# A nanobody against holo-[acyl-carrier-protein] synthase

The starting design was a nanobody whose three CDR loops sat against strands and neighboring helices and loops of holo-[acyl-carrier-protein] synthase from unclassified Bacillota. All structures and effects on binding described here came from prediction, not from experiment.

Target: MTPGIGIDLVSITRIERIYRRYPRRFLNKLFSDPEKENFKQRNGSPASLAARFAAKEAVLKALGCGIGPAALHEVEIIAPRGHQPRVRLHGAALEIARRQKITTVALSMTHEPPFACAAAVVSAALPGIVEQPSGKNNF

Starting nanobody: QVQLAESGGGLVQPGGSLRLSCSASGGFYDFDSVGWYRQAPGKQRELVASIVLIPIDRTNYADSVKGRFTISRDNVEKRVYLEMNNLKPEDTAVYYCNAKIGSRAYWGQGTQVTVSS

Numbering runs sequentially along each chain, without an antibody scheme. The nanobody's CDR1 lay over target Pro34, Glu76, Ile78 and Pro80, and formed a salt bridge with target Arg86. CDR2 ran along the target strand from Arg86 to Leu89, while CDR3 touched target His83. All mutations were in the nanobody, each set made on the template, the best design so far, and carried forward only where stated.

## CDR1 and the strand beside CDR2

Design 1 was Tyr29Asp/Asp30Glu/Arg58Lys. Tyr29 had rested on target Pro34, Glu76 and Ile78 and hydrogen-bonded to Glu76, Asp30 had touched target Pro80, and Arg58 had grazed target Thr103. The modelled interaction got much weaker, and no reliable pose emerged. Replacing a ring with a negative charge beside target Glu76 was a plausible cause, though not isolated.

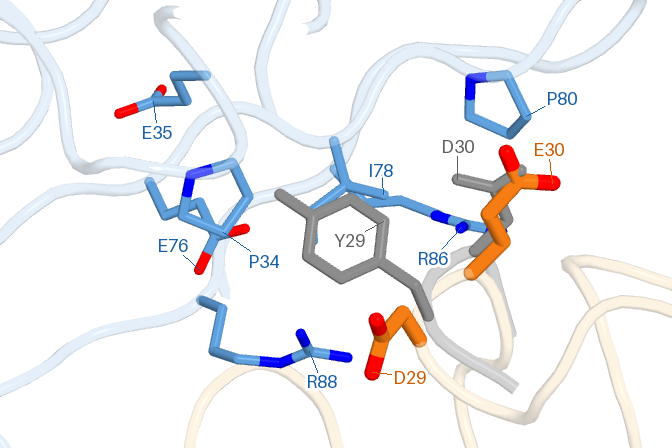
Tyr29Asp and Asp30Glu near target Pro34, Glu76, Ile78 and Pro80, with old side chains gray, new ones orange and target residues blue. The close-ups each come from a single predicted structure, whose polar contacts are dashed; the text goes by what most predictions agree on, which may be fewer bonds.

Design 2 carried Ile54Val/Pro55Ser/Asp57Glu. Ile54 had lain along target residues 86–88, Pro55 had shared a backbone hydrogen bond with target Leu89, and Asp57 had brushed target Arg98. It outperformed the start in silico and became the template. In a shifted pose, Ser55 added hydrogen bonds to the backbones of target Val87 and Val105, and the nanobody's Ile56 gained packing against target Leu89, Ile102 and Thr103. Serine offers a backbone NH and a hydroxyl that proline lacks, which probably suited this strand edge.

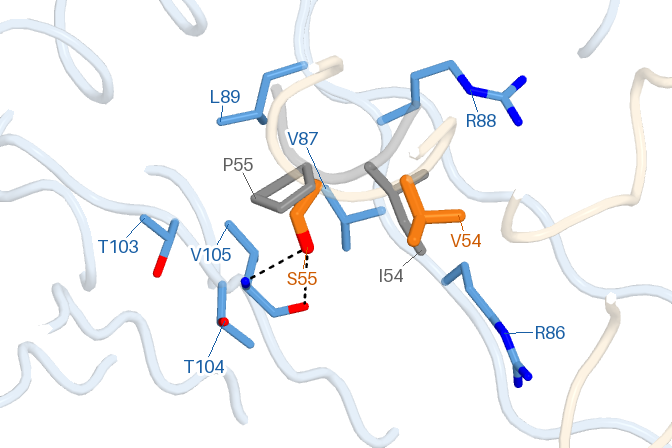
Pro55Ser and Ile54Val beside target Arg86, Val87, Leu89 and Val105.

In design 3, Asp30Glu/Ser55Asn/Ile56Glu changed the residues contacting target Pro80, the strand edge and the hydrophobic patch around target Leu94, respectively. The set was computed to be unfavorable. Glu30 and Glu56 formed salt bridges with target Arg42 and Arg98, but position 56 lost most of its packing and Asn55 lacked the bond to target Val105. The new charge pairs apparently did not repay those losses.

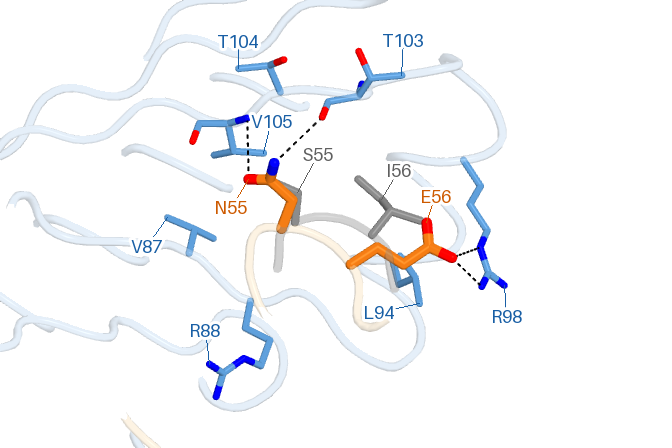
Ser55Asn and Ile56Glu with target Val87, Leu94, Arg98 and Val105.

Design 4, Tyr29Asp/Leu53Ile, replaced the ring beside target Glu76 and a leucine whose backbone bonded to target Arg88. It underperformed badly in silico and could not be placed with confidence. The mutation shared with design 1 cast suspicion on Tyr29Asp.

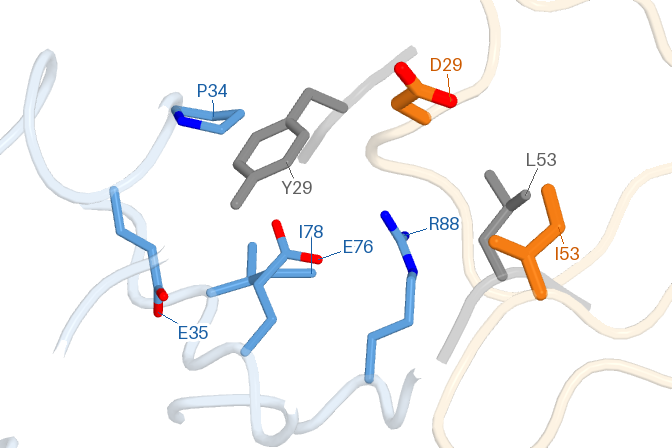
Tyr29Asp and Leu53Ile near target Pro34, Glu76, Ile78 and Arg88.

## Around the target's Pro80–His83 loop

Design 5 combined Asp30Pro/Gly102Leu/Arg104Thr. Asp30 had touched target Pro80, Gly102 had skimmed target His83 and Arg86, and Arg104 had no lasting partner. The modelled interaction weakened. Leu102 reached target His83, but the pose moved and the nanobody's Ile101 left target Pro80 and His83, so the new contact may merely have displaced older ones.

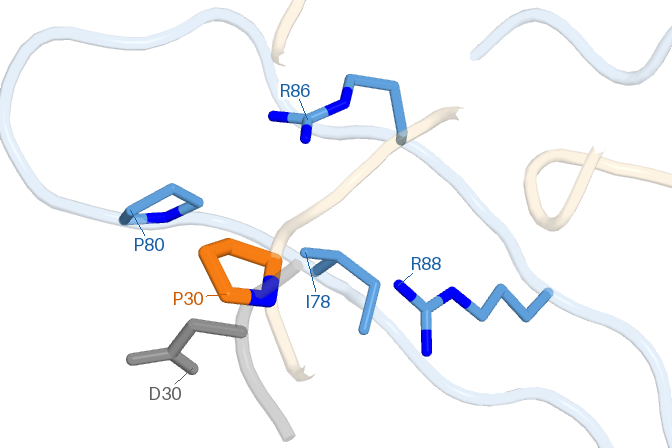
Asp30Pro among target Ile78, Pro80, Arg86 and Arg88.

Design 6 was Asp30Pro/Phe31Ala, altering the contact with target Pro80 and a phenylalanine that had only brushed target Arg88. The pair was computed to be strongly unfavorable. The Ala31 backbone bonded to target Arg88, but Pro30 made only glancing contacts and the nanobody's Tyr29 came away from target Glu76, which may explain the loss.

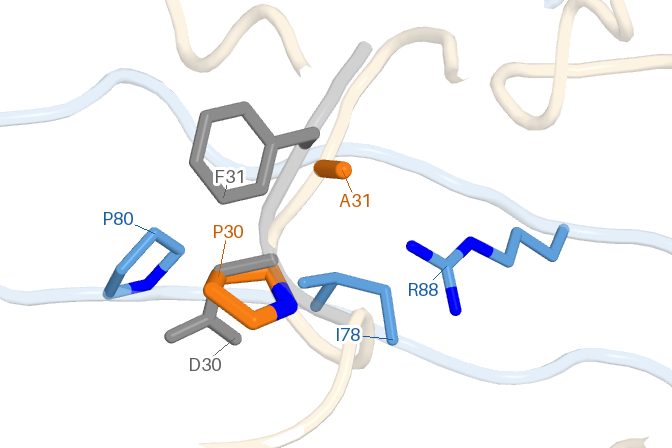
Asp30Pro and Phe31Ala facing target Ile78, Pro80 and Arg88.

Design 7 introduced Ser55Gly/Arg58Asn/Gly102Ala. Ser55 had bonded to target Val87, Leu89 and Val105, Arg58 to the backbone of target Thr103, and Gly102 had lain near target His83. It fell far behind the template in silico. Of those bonds only the one to Val87 survived, and Ala102 added little. A more flexible CDR2 with fewer anchors was a likely reason.

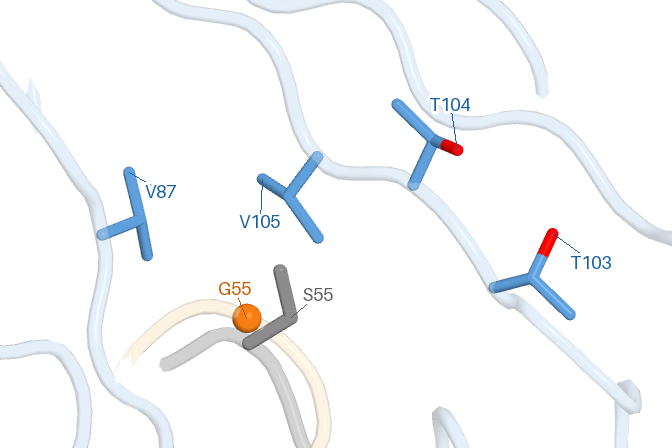
Ser55Gly beside target Val87, Thr103, Thr104 and Val105.

Design 8, Asp30Pro/Phe31Ala/Gly102Leu, revisited the contact with target Pro80 and the light touches on target Arg88, His83 and Arg86. The modelled interaction got much stronger, and this became the template. In the shifted pose, Pro30 lay on target Ile78, Leu102 covered target Pro80, His83 and Arg86, and framework Glu77 paired with target Arg88. Only Gly102Leu separated this from design 6, so leucine made the difference, probably by filling space that glycine left empty. Design 5 suggested that the benefit also required Ala31, Arg104 or both in the nanobody.

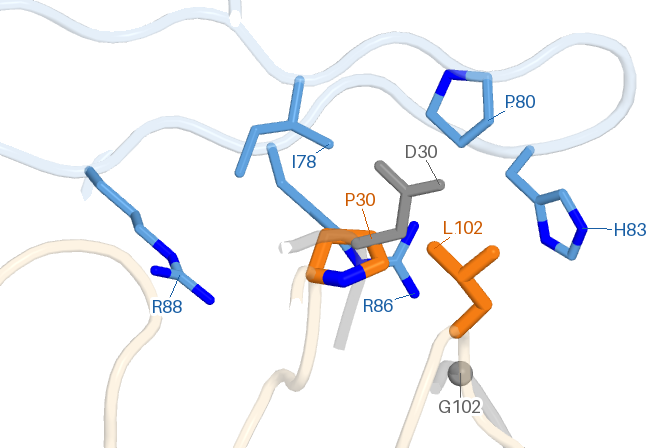
Gly102Leu and Asp30Pro with target Ile78, Pro80, His83 and Arg86.

## Target Glu76, Arg86 and the strand edge

In design 9, Tyr29Phe/Ser55Asn replaced two hydroxyl-bearing residues, which had bonded to target Glu76 and Val105 respectively. The result was computed to be highly unfavorable. Phe29 held no stable contact, while Asn55 kept the strand pairing but lost the Val105 bond. Either hydroxyl could have mattered.

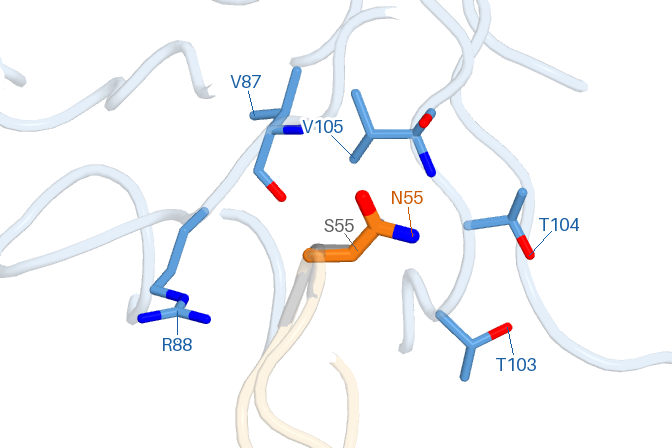
Ser55Asn near target Val87, Thr104 and Val105.

Design 10 carried Asp32Glu/Asn98Val/Lys100Tyr. Of the old residues only Asp32 had a steady partner, target Arg86, through packing and a salt bridge. The modelled interaction weakened sharply. Glu32 kept the bridge, but neither it nor the nanobody's Leu102 still packed against that arginine, and Tyr100 scarcely reached the target's tail. The longer acid may have disturbed a close fit.

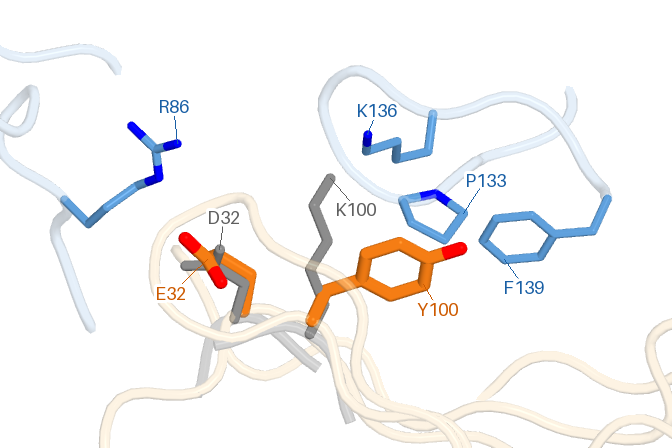
Asp32Glu and Lys100Tyr with target Arg86, Lys136 and Phe139.

Design 11, Asp32Tyr/Ser50Asn/Ser55Thr, changed the partner of target Arg86, a serine without steady contacts and the strand-pairing serine. It underperformed by a wide margin in silico, with no dependable pose. Losing the salt bridge or crowding the strand with a branched side chain could have contributed.

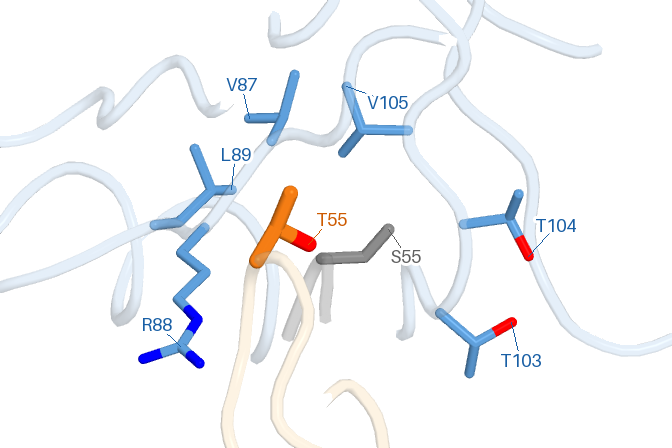
Ser55Thr laid onto the template's pose, beside target Val87, Leu89 and Val105.

Design 12 was Asp32Asn/Ile56Met/Asn98Ser. Asp32 had paired with target Arg86, Ile56 had filled the patch around target Leu94, and Asn98 had no regular contact. The combination was computed to be very unfavorable. No trustworthy pose was available to explain it, although neutralizing position 32 was one candidate.

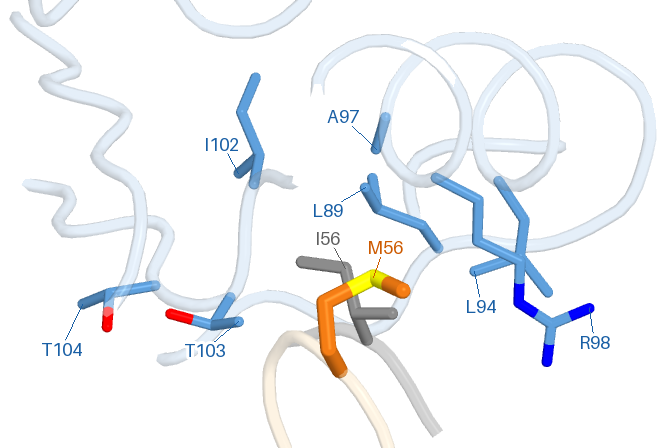
Ile56Met among target Leu89, Leu94, Ala97 and Ile102.

## CDR3 and its neighboring loops

Design 13 made Pro30Asp/Lys100Phe/Leu102Asp. Pro30 had rested on target Ile78 and Leu102 on target Pro80, His83 and Arg86, while Lys100 had no steady partner. The modelled interaction became far weaker and the pose uncertain. Aspartates probably could not replace the nonpolar packing.

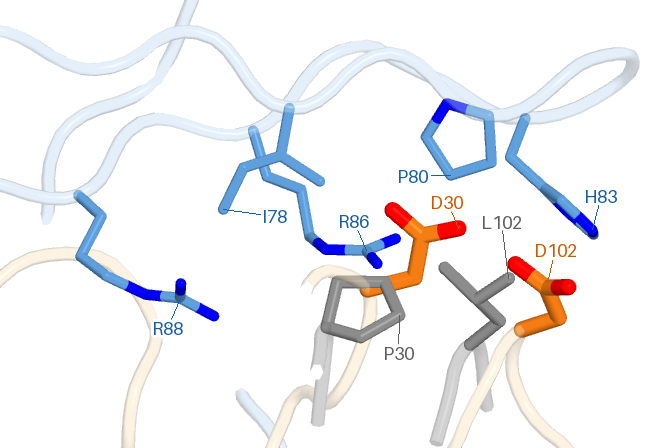
Leu102Asp and Pro30Asp near target Ile78, Pro80, His83 and Arg86.

Design 14, Ser55Gly/Lys100Leu, replaced the serine lying against target Thr104 and Val105, along with the unengaged lysine. It underperformed the template in silico. Gly55 kept both backbone bonds to the strand but lost the packing and the Val105 bond, suggesting that serine's side chain contributed in its own right.

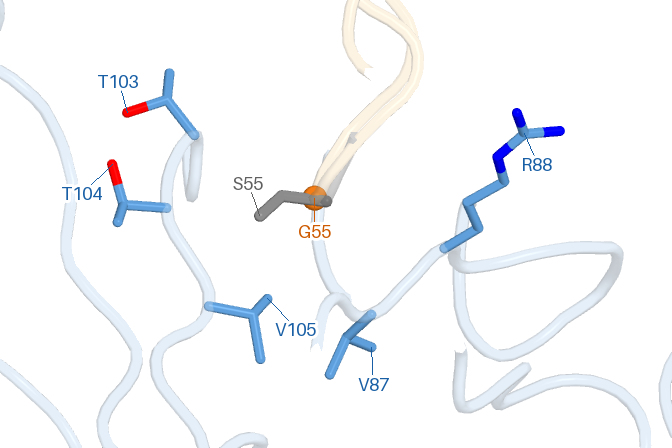
Ser55Gly with target Val87, Arg88, Thr104 and Val105.

Design 15 combined Tyr29Ile/Asp32Glu/Asn98Tyr, changing the partners of target Glu76 and Arg86 and an asparagine with no stable contact. It was computed to be strongly unfavorable and yielded no convincing pose. The cause stayed unresolved, though every substitution at position 29 or 32 had accompanied a large predicted loss.

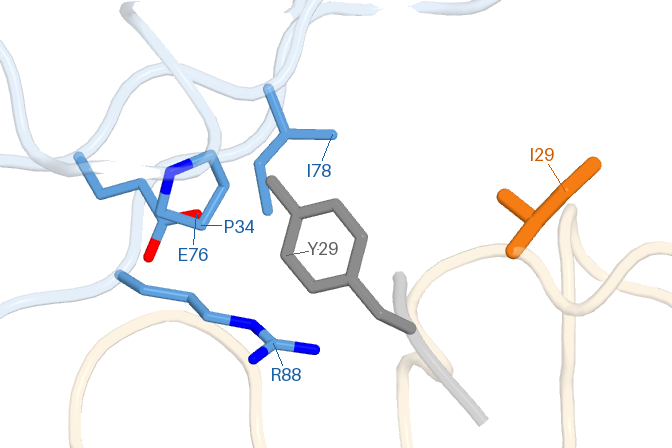
Tyr29Ile laid onto the template's pose, near target Pro34, Glu76, Ile78 and Arg88.

Design 16 was Ile56Val/Ser103Asp. Ile56 had contacted target Leu89, Leu94, Ala97, Ile102 and Thr103, and Ser103 had hydrogen-bonded to target Arg86. The modelled interaction got stronger, and both mutations were kept. The nanobody's Asp103 formed a salt bridge with target Arg86 and a hydrogen bond with target His83, while Val56 still touched target Leu94, Ile102 and Thr103. The added charge pair seemed the likelier cause, but neither mutation was tried alone.

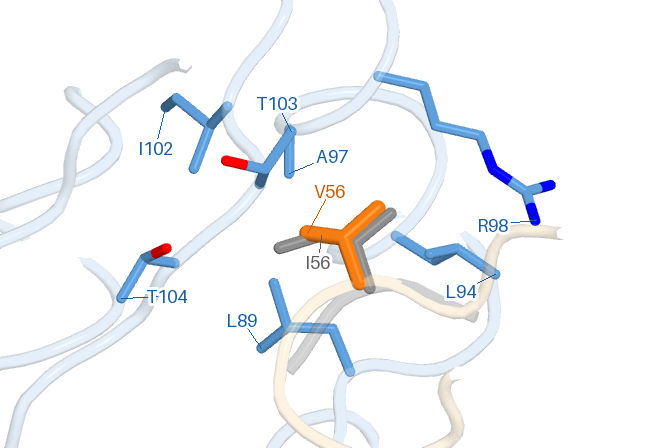
Ile56Val among target Leu89, Leu94, Ile102 and Thr103.

## The whole interface

Design 16 was the best overall and far outperformed the start in silico. It carried Asp30Pro/Phe31Ala/Ile54Val/Pro55Ser/Ile56Val/Asp57Glu/Gly102Leu/Ser103Asp, and its interface was predicted with confidence.

Final nanobody: QVQLAESGGGLVQPGGSLRLSCSASGGFYPADSVGWYRQAPGKQRELVASIVLVSVERTNYADSVKGRFTISRDNVEKRVYLEMNNLKPEDTAVYYCNAKILDRAYWGQGTQVTVSS

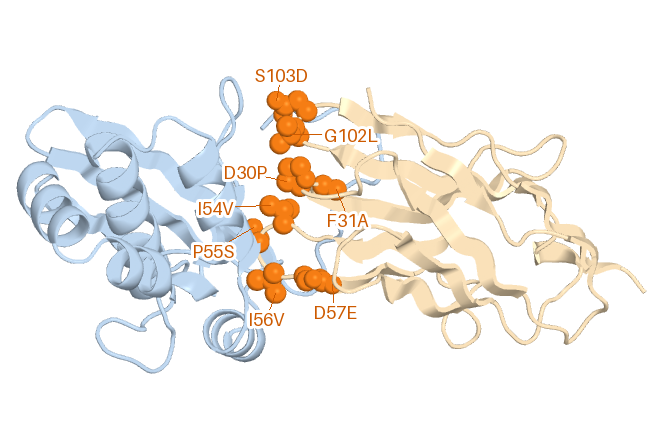
The final complex, with the target pale blue, the nanobody pale orange and side chains that differ from the start as orange spheres.

The predictions favored a binder with tyrosine at 29, packing against target Pro34 and Ile78 and bonding to Glu76, and serine at 55, bonding to the backbones of target Val87, Leu89 and Val105. They favored a branched hydrophobic residue at 56 against target Leu94, and aspartates at 32 and 103 around target Arg86. Leucine at 102 suited the target's Pro80–His83 loop when accompanied by the binder's Pro30 and Ala31.

They disfavored designs that replaced the binder's Tyr29, Asp32 or Ser55, put an acid at 56 or 102, or introduced Pro30 and Ala31 without Leu102. Because mutations came in groups, most of these single-position preferences remained inferences.